The target is a bacterial DUF985 domain-containing protein.

Target sequence: MEITMTAAEIIETLGLIPHPKEGGFFRELYRSDESIDLSGTRYRGKRAFSTAIYFLLTPETFSAMHLLQSDEIFHLYLGGPVEMLNLYPDGSGKAVRIGFDLMSDERPQVVVPRGVWQGSRLANSAEYALMGTTVAPGFEYEDFSDGVRAELTAKYPRFAGMIDGLCLK

Starting binder: MKELIDYLRRVLDEFVSTGQHKRLFTEEEYREWDRAYKETIRLLKEGVDPEEIIEGLKGLDPGVYRLLAGSIAAKLEPMEIKARRRR

Here is the predicted structure of the unmutated complex.
Amino acid sequence: MEITMTAAEIIETLGLIPHPKEGGFFRELYRSDESIDLSGTRYRGKRAFSTAIYFLLTPETFSAMHLLQSDEIFHLYLGGPVEMLNLYPDGSGKAVRIGFDLMSDERPQVVVPRGVWQGSRLANSAEYALMGTTVAPGFEYEDFSDGVRAELTAKYPRFAGMIDGLCLK
Amino acid sequence: MKELIDYLRRVLDEFVSTGQHKRLFTEEEYREWDRAYKETIRLLKEGVDPEEIIEGLKGLDPGVYRLLAGSIAAKLEPMEIKARRRR
Repeated sequence: MEITMTAAEIIETLGLIPHPKEGGFFRELYRSDESIDLSGTRYRGKRAFSTAIYFLLTPETFSAMHLLQSDEIFHLYLGGPVEMLNLYPDGSGKAVRIGFDLMSDERPQVVVPRGVWQGSRLANSAEYALMGTTVAPGFEYEDFSDGVRAELTAKYPRFAGMIDGLCLK
Repeated sequence: MKELIDYLRRVLDEFVSTGQHKRLFTEEEYREWDRAYKETIRLLKEGVDPEEIIEGLKGLDPGVYRLLAGSIAAKLEPMEIKARRRR
């Protein structure tokens, strides 16, 4: 059965709110009630074993360039495609499409490794994209770094055009 | 107008009850958001145009702006579509 919902209906049904740091709309579905103290690693203090959110992009929003201390797995549920820019520590970068057209380079599941700058927006044809993302160890604010347009452009000049469209500041 | 206010209260409840406010905002950002939220509710009750309210929020912290103005905008579009269909 095919269900036609608008982005606004998805937001209301799933109780999504705007993401204040990244953009788009989100809701944390799951936070493990088990935690581990990771002091002495790249983390400070305790982290839940994992966390998961719904994440929605609309034409008026984008996921601003950011970096996490943990791997993030994206799962596309509805809509798309999503165009994602990944910028690697060695100075290289890659554009990735999250989508259902397996006969092209689209994949509905994409991993962004820790330490990789990531930003994304809908492809021009998309009305929305509803995704889930899982982060393990679980998400904490101090694991999140904002991308800054001038800094990323200086470090990754070949991607300046894409970076400009994916930065808030 | 009541529908928009009710939606904004649900956004507040979701942001606070899940602990996301402590996770995603500093204490200063939360206080700024709380003040802007209360002022937004007051202005909506006084009948101020929601789009004017959004414009007035643009000087705030970007995250505070997104949470509040983004919520208004996300609800406002469906309300306007419904109003057009009733005409």

All structures here are computed, and each verdict on whether binding rises, falls or holds is a prediction rather than a measurement.

## Variant 1: Q20R and R66K

The Q20R and R66K swaps are predicted to severely compromise affinity for the target. In the reference, for now the starting design, binder Gln20 in helix 2 lies against target Phe26 and hydrogen-bonds to Glu28. Binder Arg66 in helix 5 rests on target Pro20 and hydrogen-bonds to the backbone of Pro20 and Lys21. The variant has no reliable docked pose, and either swap could be responsible.

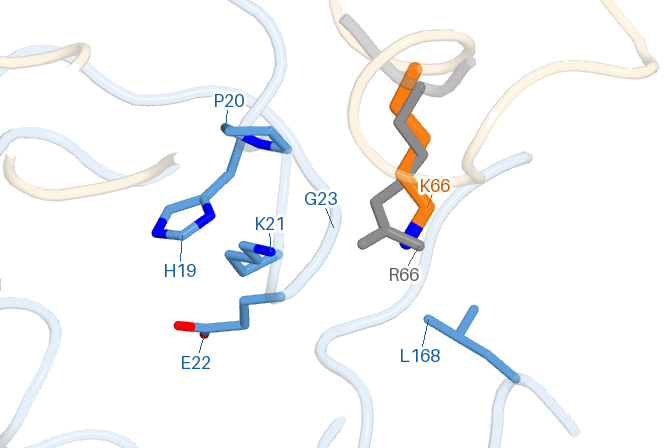
R66K near target Pro20, Lys21 and Leu168, with the old side chain gray, the new one orange and target residues blue. The close-ups each come from a single predicted structure, whose polar contacts are dashed; some don't hold up in repeat predictions, and the text doesn't count them.

## Variant 2: L24R

Here's what L24R does to this binder: it sharply lowers predicted affinity. Binder Leu24, in helix 2, nestles among target His19, Pro20, Phe26 and Phe139 and makes a backbone hydrogen bond with Lys21. With arginine, no convincing complex emerges. This largely nonpolar patch probably cannot accommodate a long, charged side chain.

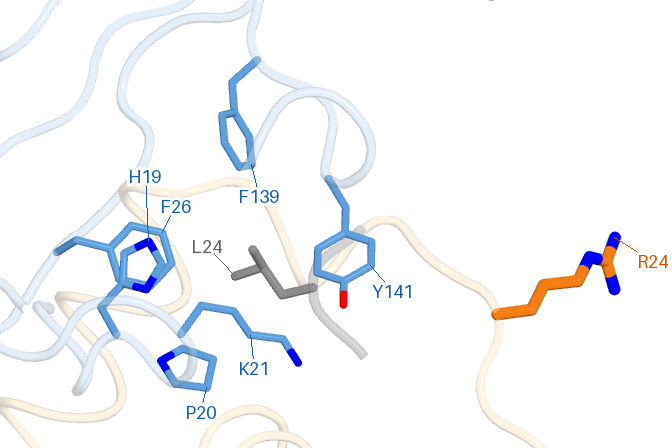
L24R, superimposed on the earlier design's pose, near target His19, Pro20, Phe26 and Phe139.

## Variant 3: G70R

With G70R, the binder is expected to hold the target more loosely. Binder Gly70, in helix 5, only grazes target Pro18 and Phe25. Arginine reaches Pro18 and Thr61, and the binder's own Phe25 picks up target Lys21, but binder Leu67 loses target Ile17. The added bulk may shift the helix, costing more than the new contacts return.

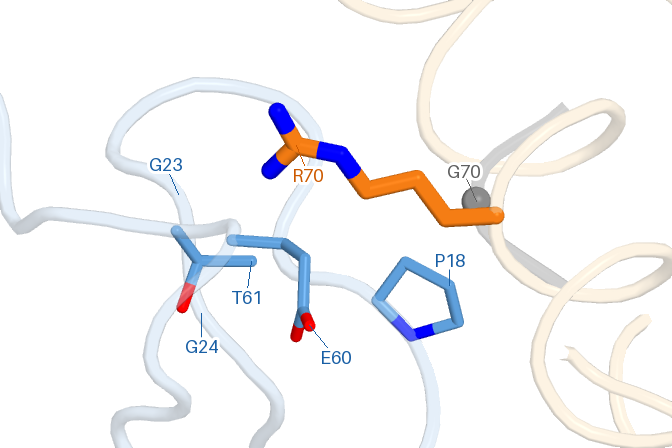
G70R beside target Pro18, Glu60 and Thr61.

## Variant 4: G63M

Against the reference, G63M is predicted to leave a far poorer binder. Binder Gly63, in helix 5, just brushes target Pro20, and the methionine variant cannot be docked with confidence. Glycine may matter because its lack of a side chain lets the target's loop come close.

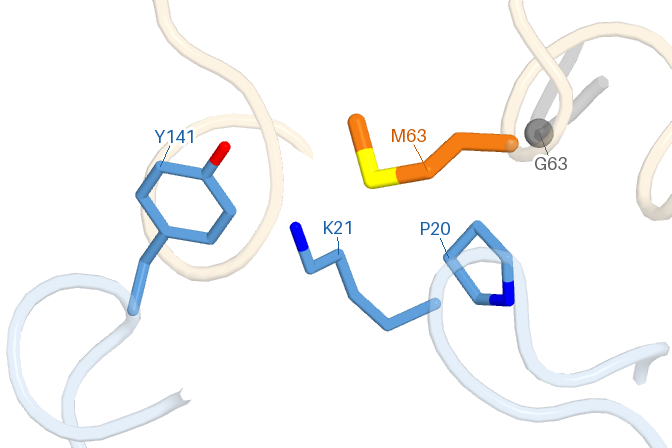
G63M near target Pro20, Lys21 and Tyr141.

## Variant 5: L24T and F25I

The L24T and F25I swaps cut computed affinity drastically. Binder Leu24 and the neighboring loop residue Phe25 both lean on target Pro20, and their replacements yield no dependable pose. Smaller, beta-branched side chains may cover the proline and nearby aromatic rings poorly, though the two effects cannot be separated.

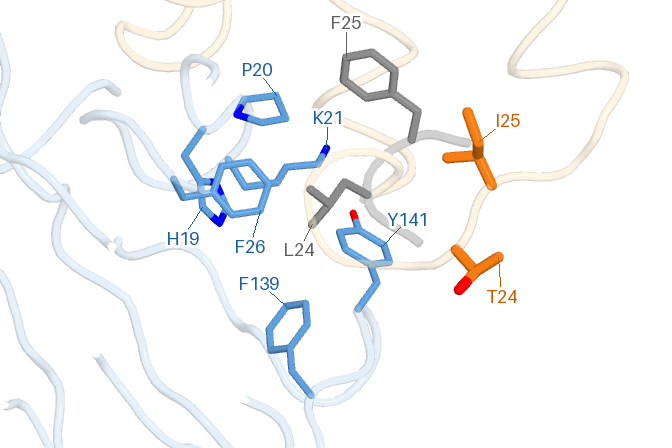
L24T and F25I, overlaid on the earlier design's pose, near target Pro20, Phe26 and Phe139.

## Variant 6: R66L and P78Y

Here's what R66L and P78Y do together: they raise predicted affinity. Binder Leu66 gives up arginine's backbone hydrogen bonds and only skims target Pro18, His19, Pro20, Gly23 and Leu168. Farther along helix 5, Pro78 touched only target Ala8, whereas Tyr78 spreads over Ala8, Glu9 and Glu12. Binder Ala74, Glu77 and Ile81 also gain target Ile11, Ala8 and Thr6, respectively.

Replacing a proline may regularize helix 5 and seat it along the target's helix, but neither swap is tested alone. Both carry forward into the new reference.

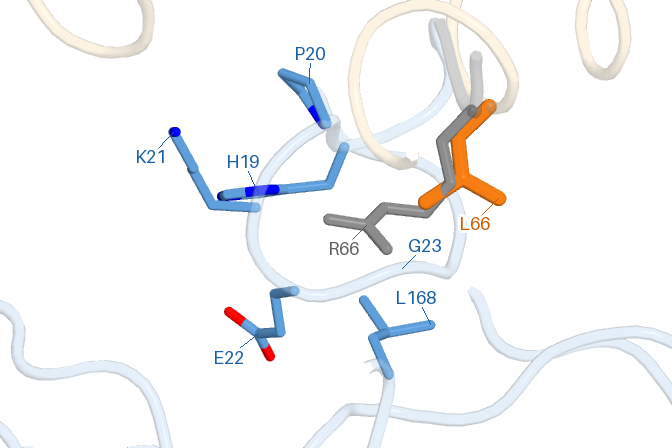
R66L beside target His19, Pro20, Gly23 and Leu168.

## Variant 7: R10H and G63W

With R10H and G63W, the modelled binding is much looser. In helix 1, binder Arg10 forms a salt bridge with target Glu12, while histidine keeps no lasting contact. Binder Trp63 presses against target Pro20, Lys21, Glu22 and Leu168, and binder Gln20 loses target Phe26. Crowding at position 63 would fit the methionine result, although the missing salt bridge may contribute.

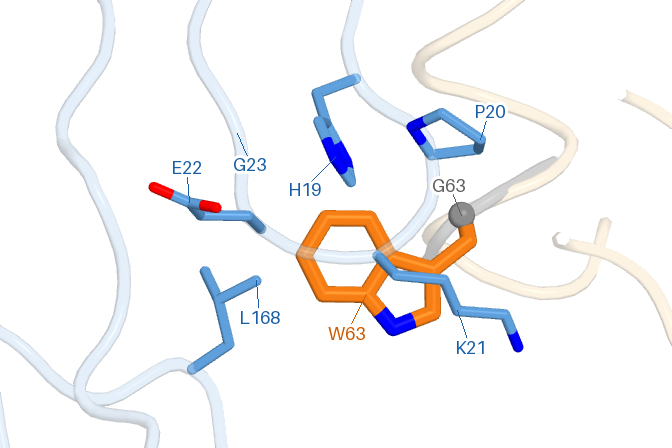
G63W beside target Pro20, Lys21, Glu22 and Leu168.

## Variant 8: Q20S and Y65E

Against the reference, Q20S and Y65E are predicted to make a much weaker binder. Binder Gln20 rests on target Phe26, while Tyr65 in helix 5 has no persistent target contact. No trustworthy pose is found for the variant. Serine may be too short to reach the target, or glutamate may unsettle the binder's own fold.

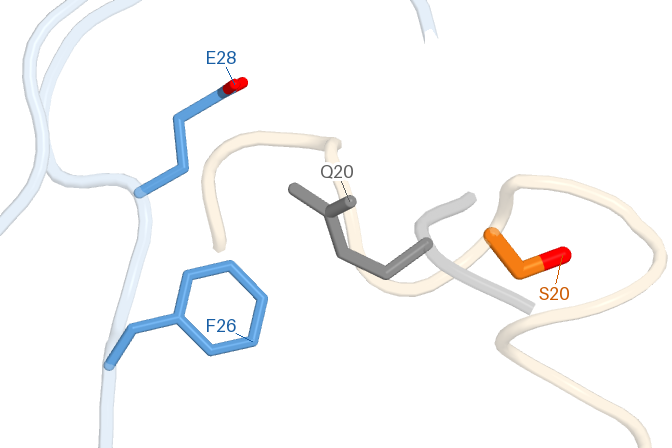
Q20S near target Phe26 and Glu28.

## Variant 9: Q20K

The Q20K swap greatly reduces predicted affinity. Binder Gln20 touches target Phe26, but lysine finds no stable partner, despite the acidic Glu28 nearby. Binder Leu24 gains target Tyr141, yet binder Arg10 and Arg23 lose their salt bridges to target Glu12 and Glu140, and binder Glu14 no longer lies against target Arg27. Together with the arginine-containing variant, this suggests that positive charge suits position 20 poorly.

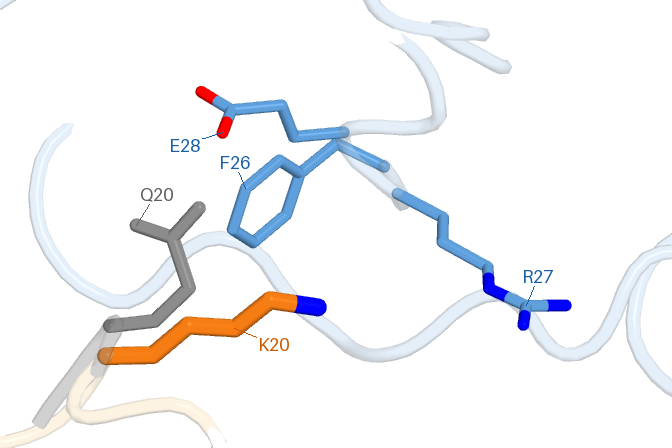
Q20K near target Phe26, Arg27 and Glu28.

## Variant 10: G63E and S71E

Here's what G63E and S71E do: they lower expected affinity steeply. Binder Gly63 and Ser71, both in helix 5, lightly touch target Pro20 and Pro18, respectively. With glutamates there, the docking becomes uncertain. Larger, charged groups probably fit badly against these prolines, consistent with the other swaps at 63, though each one's share is unknown.

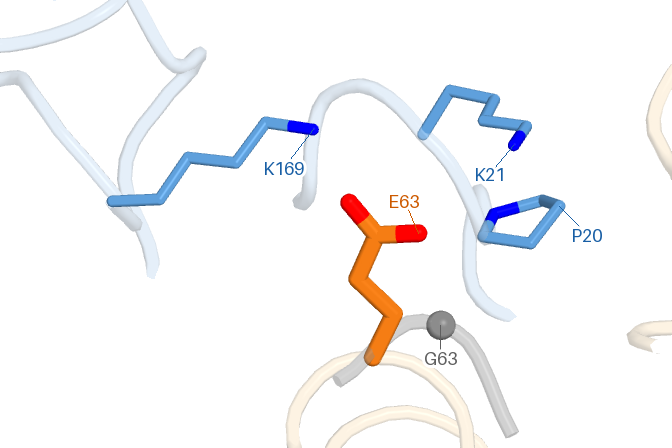
G63E near target Pro20, Lys21 and Lys169.

## Variant 11: T18S and L66R

With T18S and L66R, the binder is predicted to grip the target more tightly. Binder position 18, in helix 1, makes no steady target contact as either threonine or serine. The restored Arg66 trades leucine's glancing contacts for a hydrogen bond to the backbone of target Pro20, while binder Leu67 loses target Pro18.

That bond is a plausible source of the gain and hints that Tyr78 drove the improvement in variant 6, but Ser18 could also contribute. This becomes the reference, carrying Ser18, Arg66 and Tyr78.

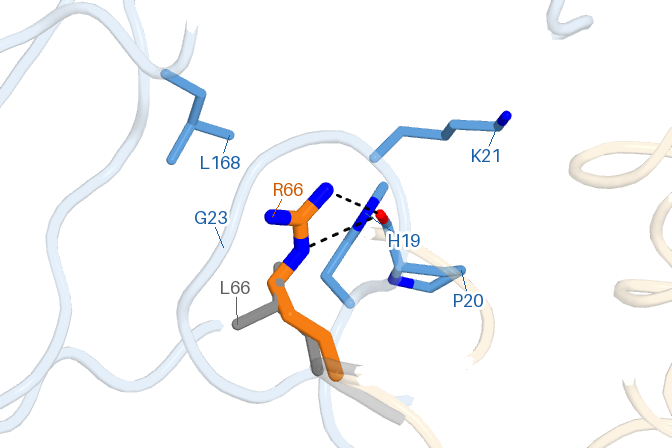
L66R beside target His19, Pro20 and Lys21.

## Variant 12: Q20W

Against the reference, Q20W is predicted to leave binding about the same. Tryptophan gives up binder Gln20's hydrogen bond to target Glu28 but lies against Phe26, Glu28 and Phe139. Binder Glu14 loses its packing with target Arg27, and binder Ala74 loses target Phe25. The broad, neutral ring seems to offset these losses, so bulk is tolerated here. The reference keeps glutamine.

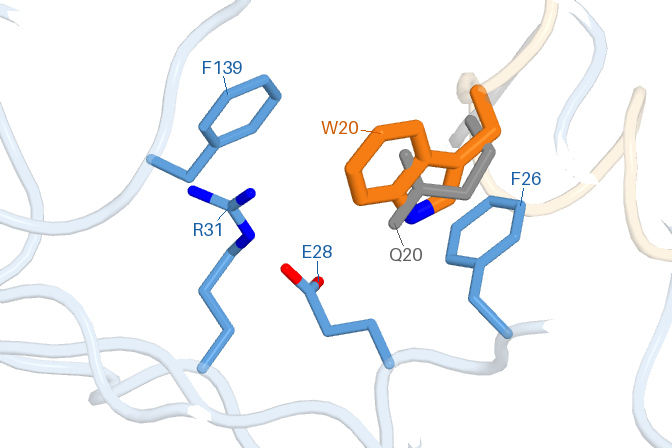
Q20W among target Phe26, Glu28 and Phe139.

## Variant 13: R23H and Y78V

The R23H and Y78V swaps compromise computed affinity. Binder Arg23, in helix 2, forms a salt bridge with target Glu140 but sits against the like-charged Arg31. Histidine hydrogen-bonds to both and adds a backbone-to-backbone bond with target Tyr141. Binder Val78 keeps target Ala8 and Glu12 but loses Glu9.

Among other shifts, the salt bridge to target Glu12 passes from binder Arg10 to Lys82. Valine's smaller surface and weaker helix preference could explain the decline, but the pairing leaves this open.

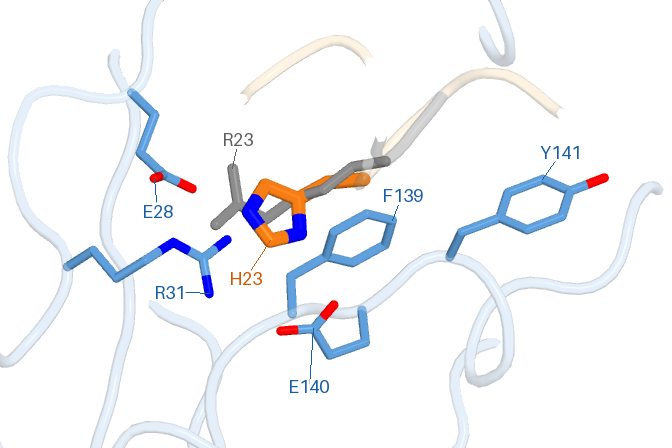
R23H beside target Arg31, Glu140 and Tyr141.

## Variant 14: R23N

Here's what R23N does to this binder: it keeps predicted affinity roughly unchanged. Asparagine simply touches target Glu140, dropping both the salt bridge and the repulsion from target Arg31, effects that may cancel. Binder Tyr7 gains target Glu12, while binder Glu14, Gln20 and Leu24 lose packing with target Arg27, Phe26 and His19, respectively. Arg23 stays in the reference.

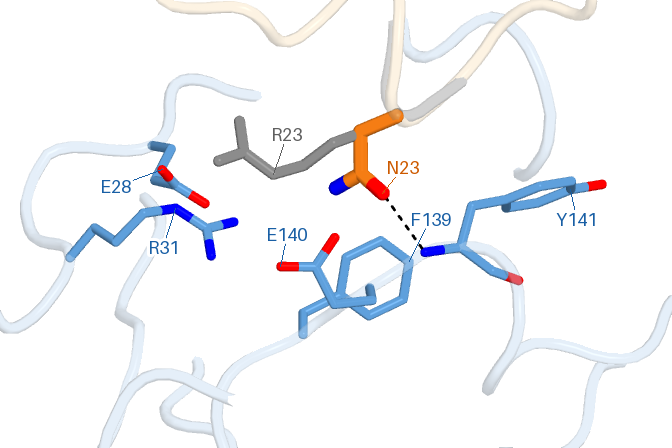
R23N near target Arg31 and Glu140.

## Variant 15: L12F

With L12F, the binder is expected to bind the target more tightly. Neither leucine nor phenylalanine at this helix 1 position makes steady target contact. Binder Tyr7 gains target Glu12 and binder Leu67 regains target Pro18, while Glu14, Gln20 and Leu24 lose the same packing as in variant 14. These contacts do not explain the gain, which may come from packing within the binder. Phe12 is kept.

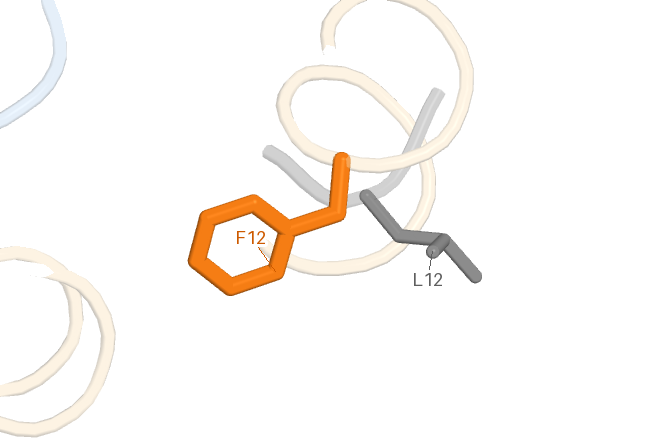
L12F, with no target residue close enough to be drawn.

## The final design

Variant 15 is the best overall and is predicted to bind far better than the starting design, with a confidently modelled interface. Its net swaps are L12F, T18S and P78Y.

Final binder: MKELIDYLRRVFDEFVSSGQHKRLFTEEEYREWDRAYKETIRLLKEGVDPEEIIEGLKGLDPGVYRLLAGSIAAKLEYMEIKARRRR

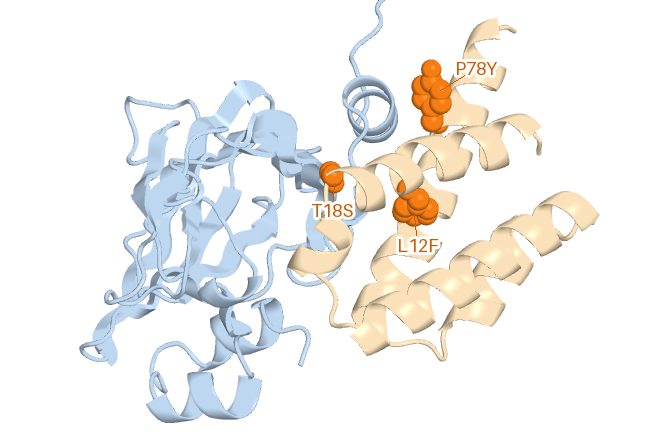
The whole final complex, with the target pale blue, the binder pale orange and side chains that differ from the start as orange spheres.

## What the predictions favor

The predictions favor nonpolar cover for the target's prolines and their neighbors. Binder Leu24 meets target Pro20, Phe26 and Phe139, and binder Phe25 also rests on Pro20. Binder Val11, Phe15 and Leu67 gather on target Ile17. At binder position 78, the favored designs carry tyrosine, whose broad ring lies along target Ala8, Glu9 and Glu12.

Around these contacts, the models retain binder Arg66 for the backbone of target Pro20. Binder Arg10 and Lys75 pair with target Glu12, binder Arg85 with Glu9, binder Glu14 with Arg27 and binder Glu29 with Lys21, though none of these salt bridges is tested alone. Binder position 20 favors a neutral side chain long enough to reach target Phe26 or Glu28, such as glutamine or tryptophan. Position 23 accepts arginine or asparagine, and phenylalanine helps at 12, away from the target.

The predictions argue against positive charge at binder positions 20 and 24, and against bulk at Gly63 and Gly70, where the target seems to need room.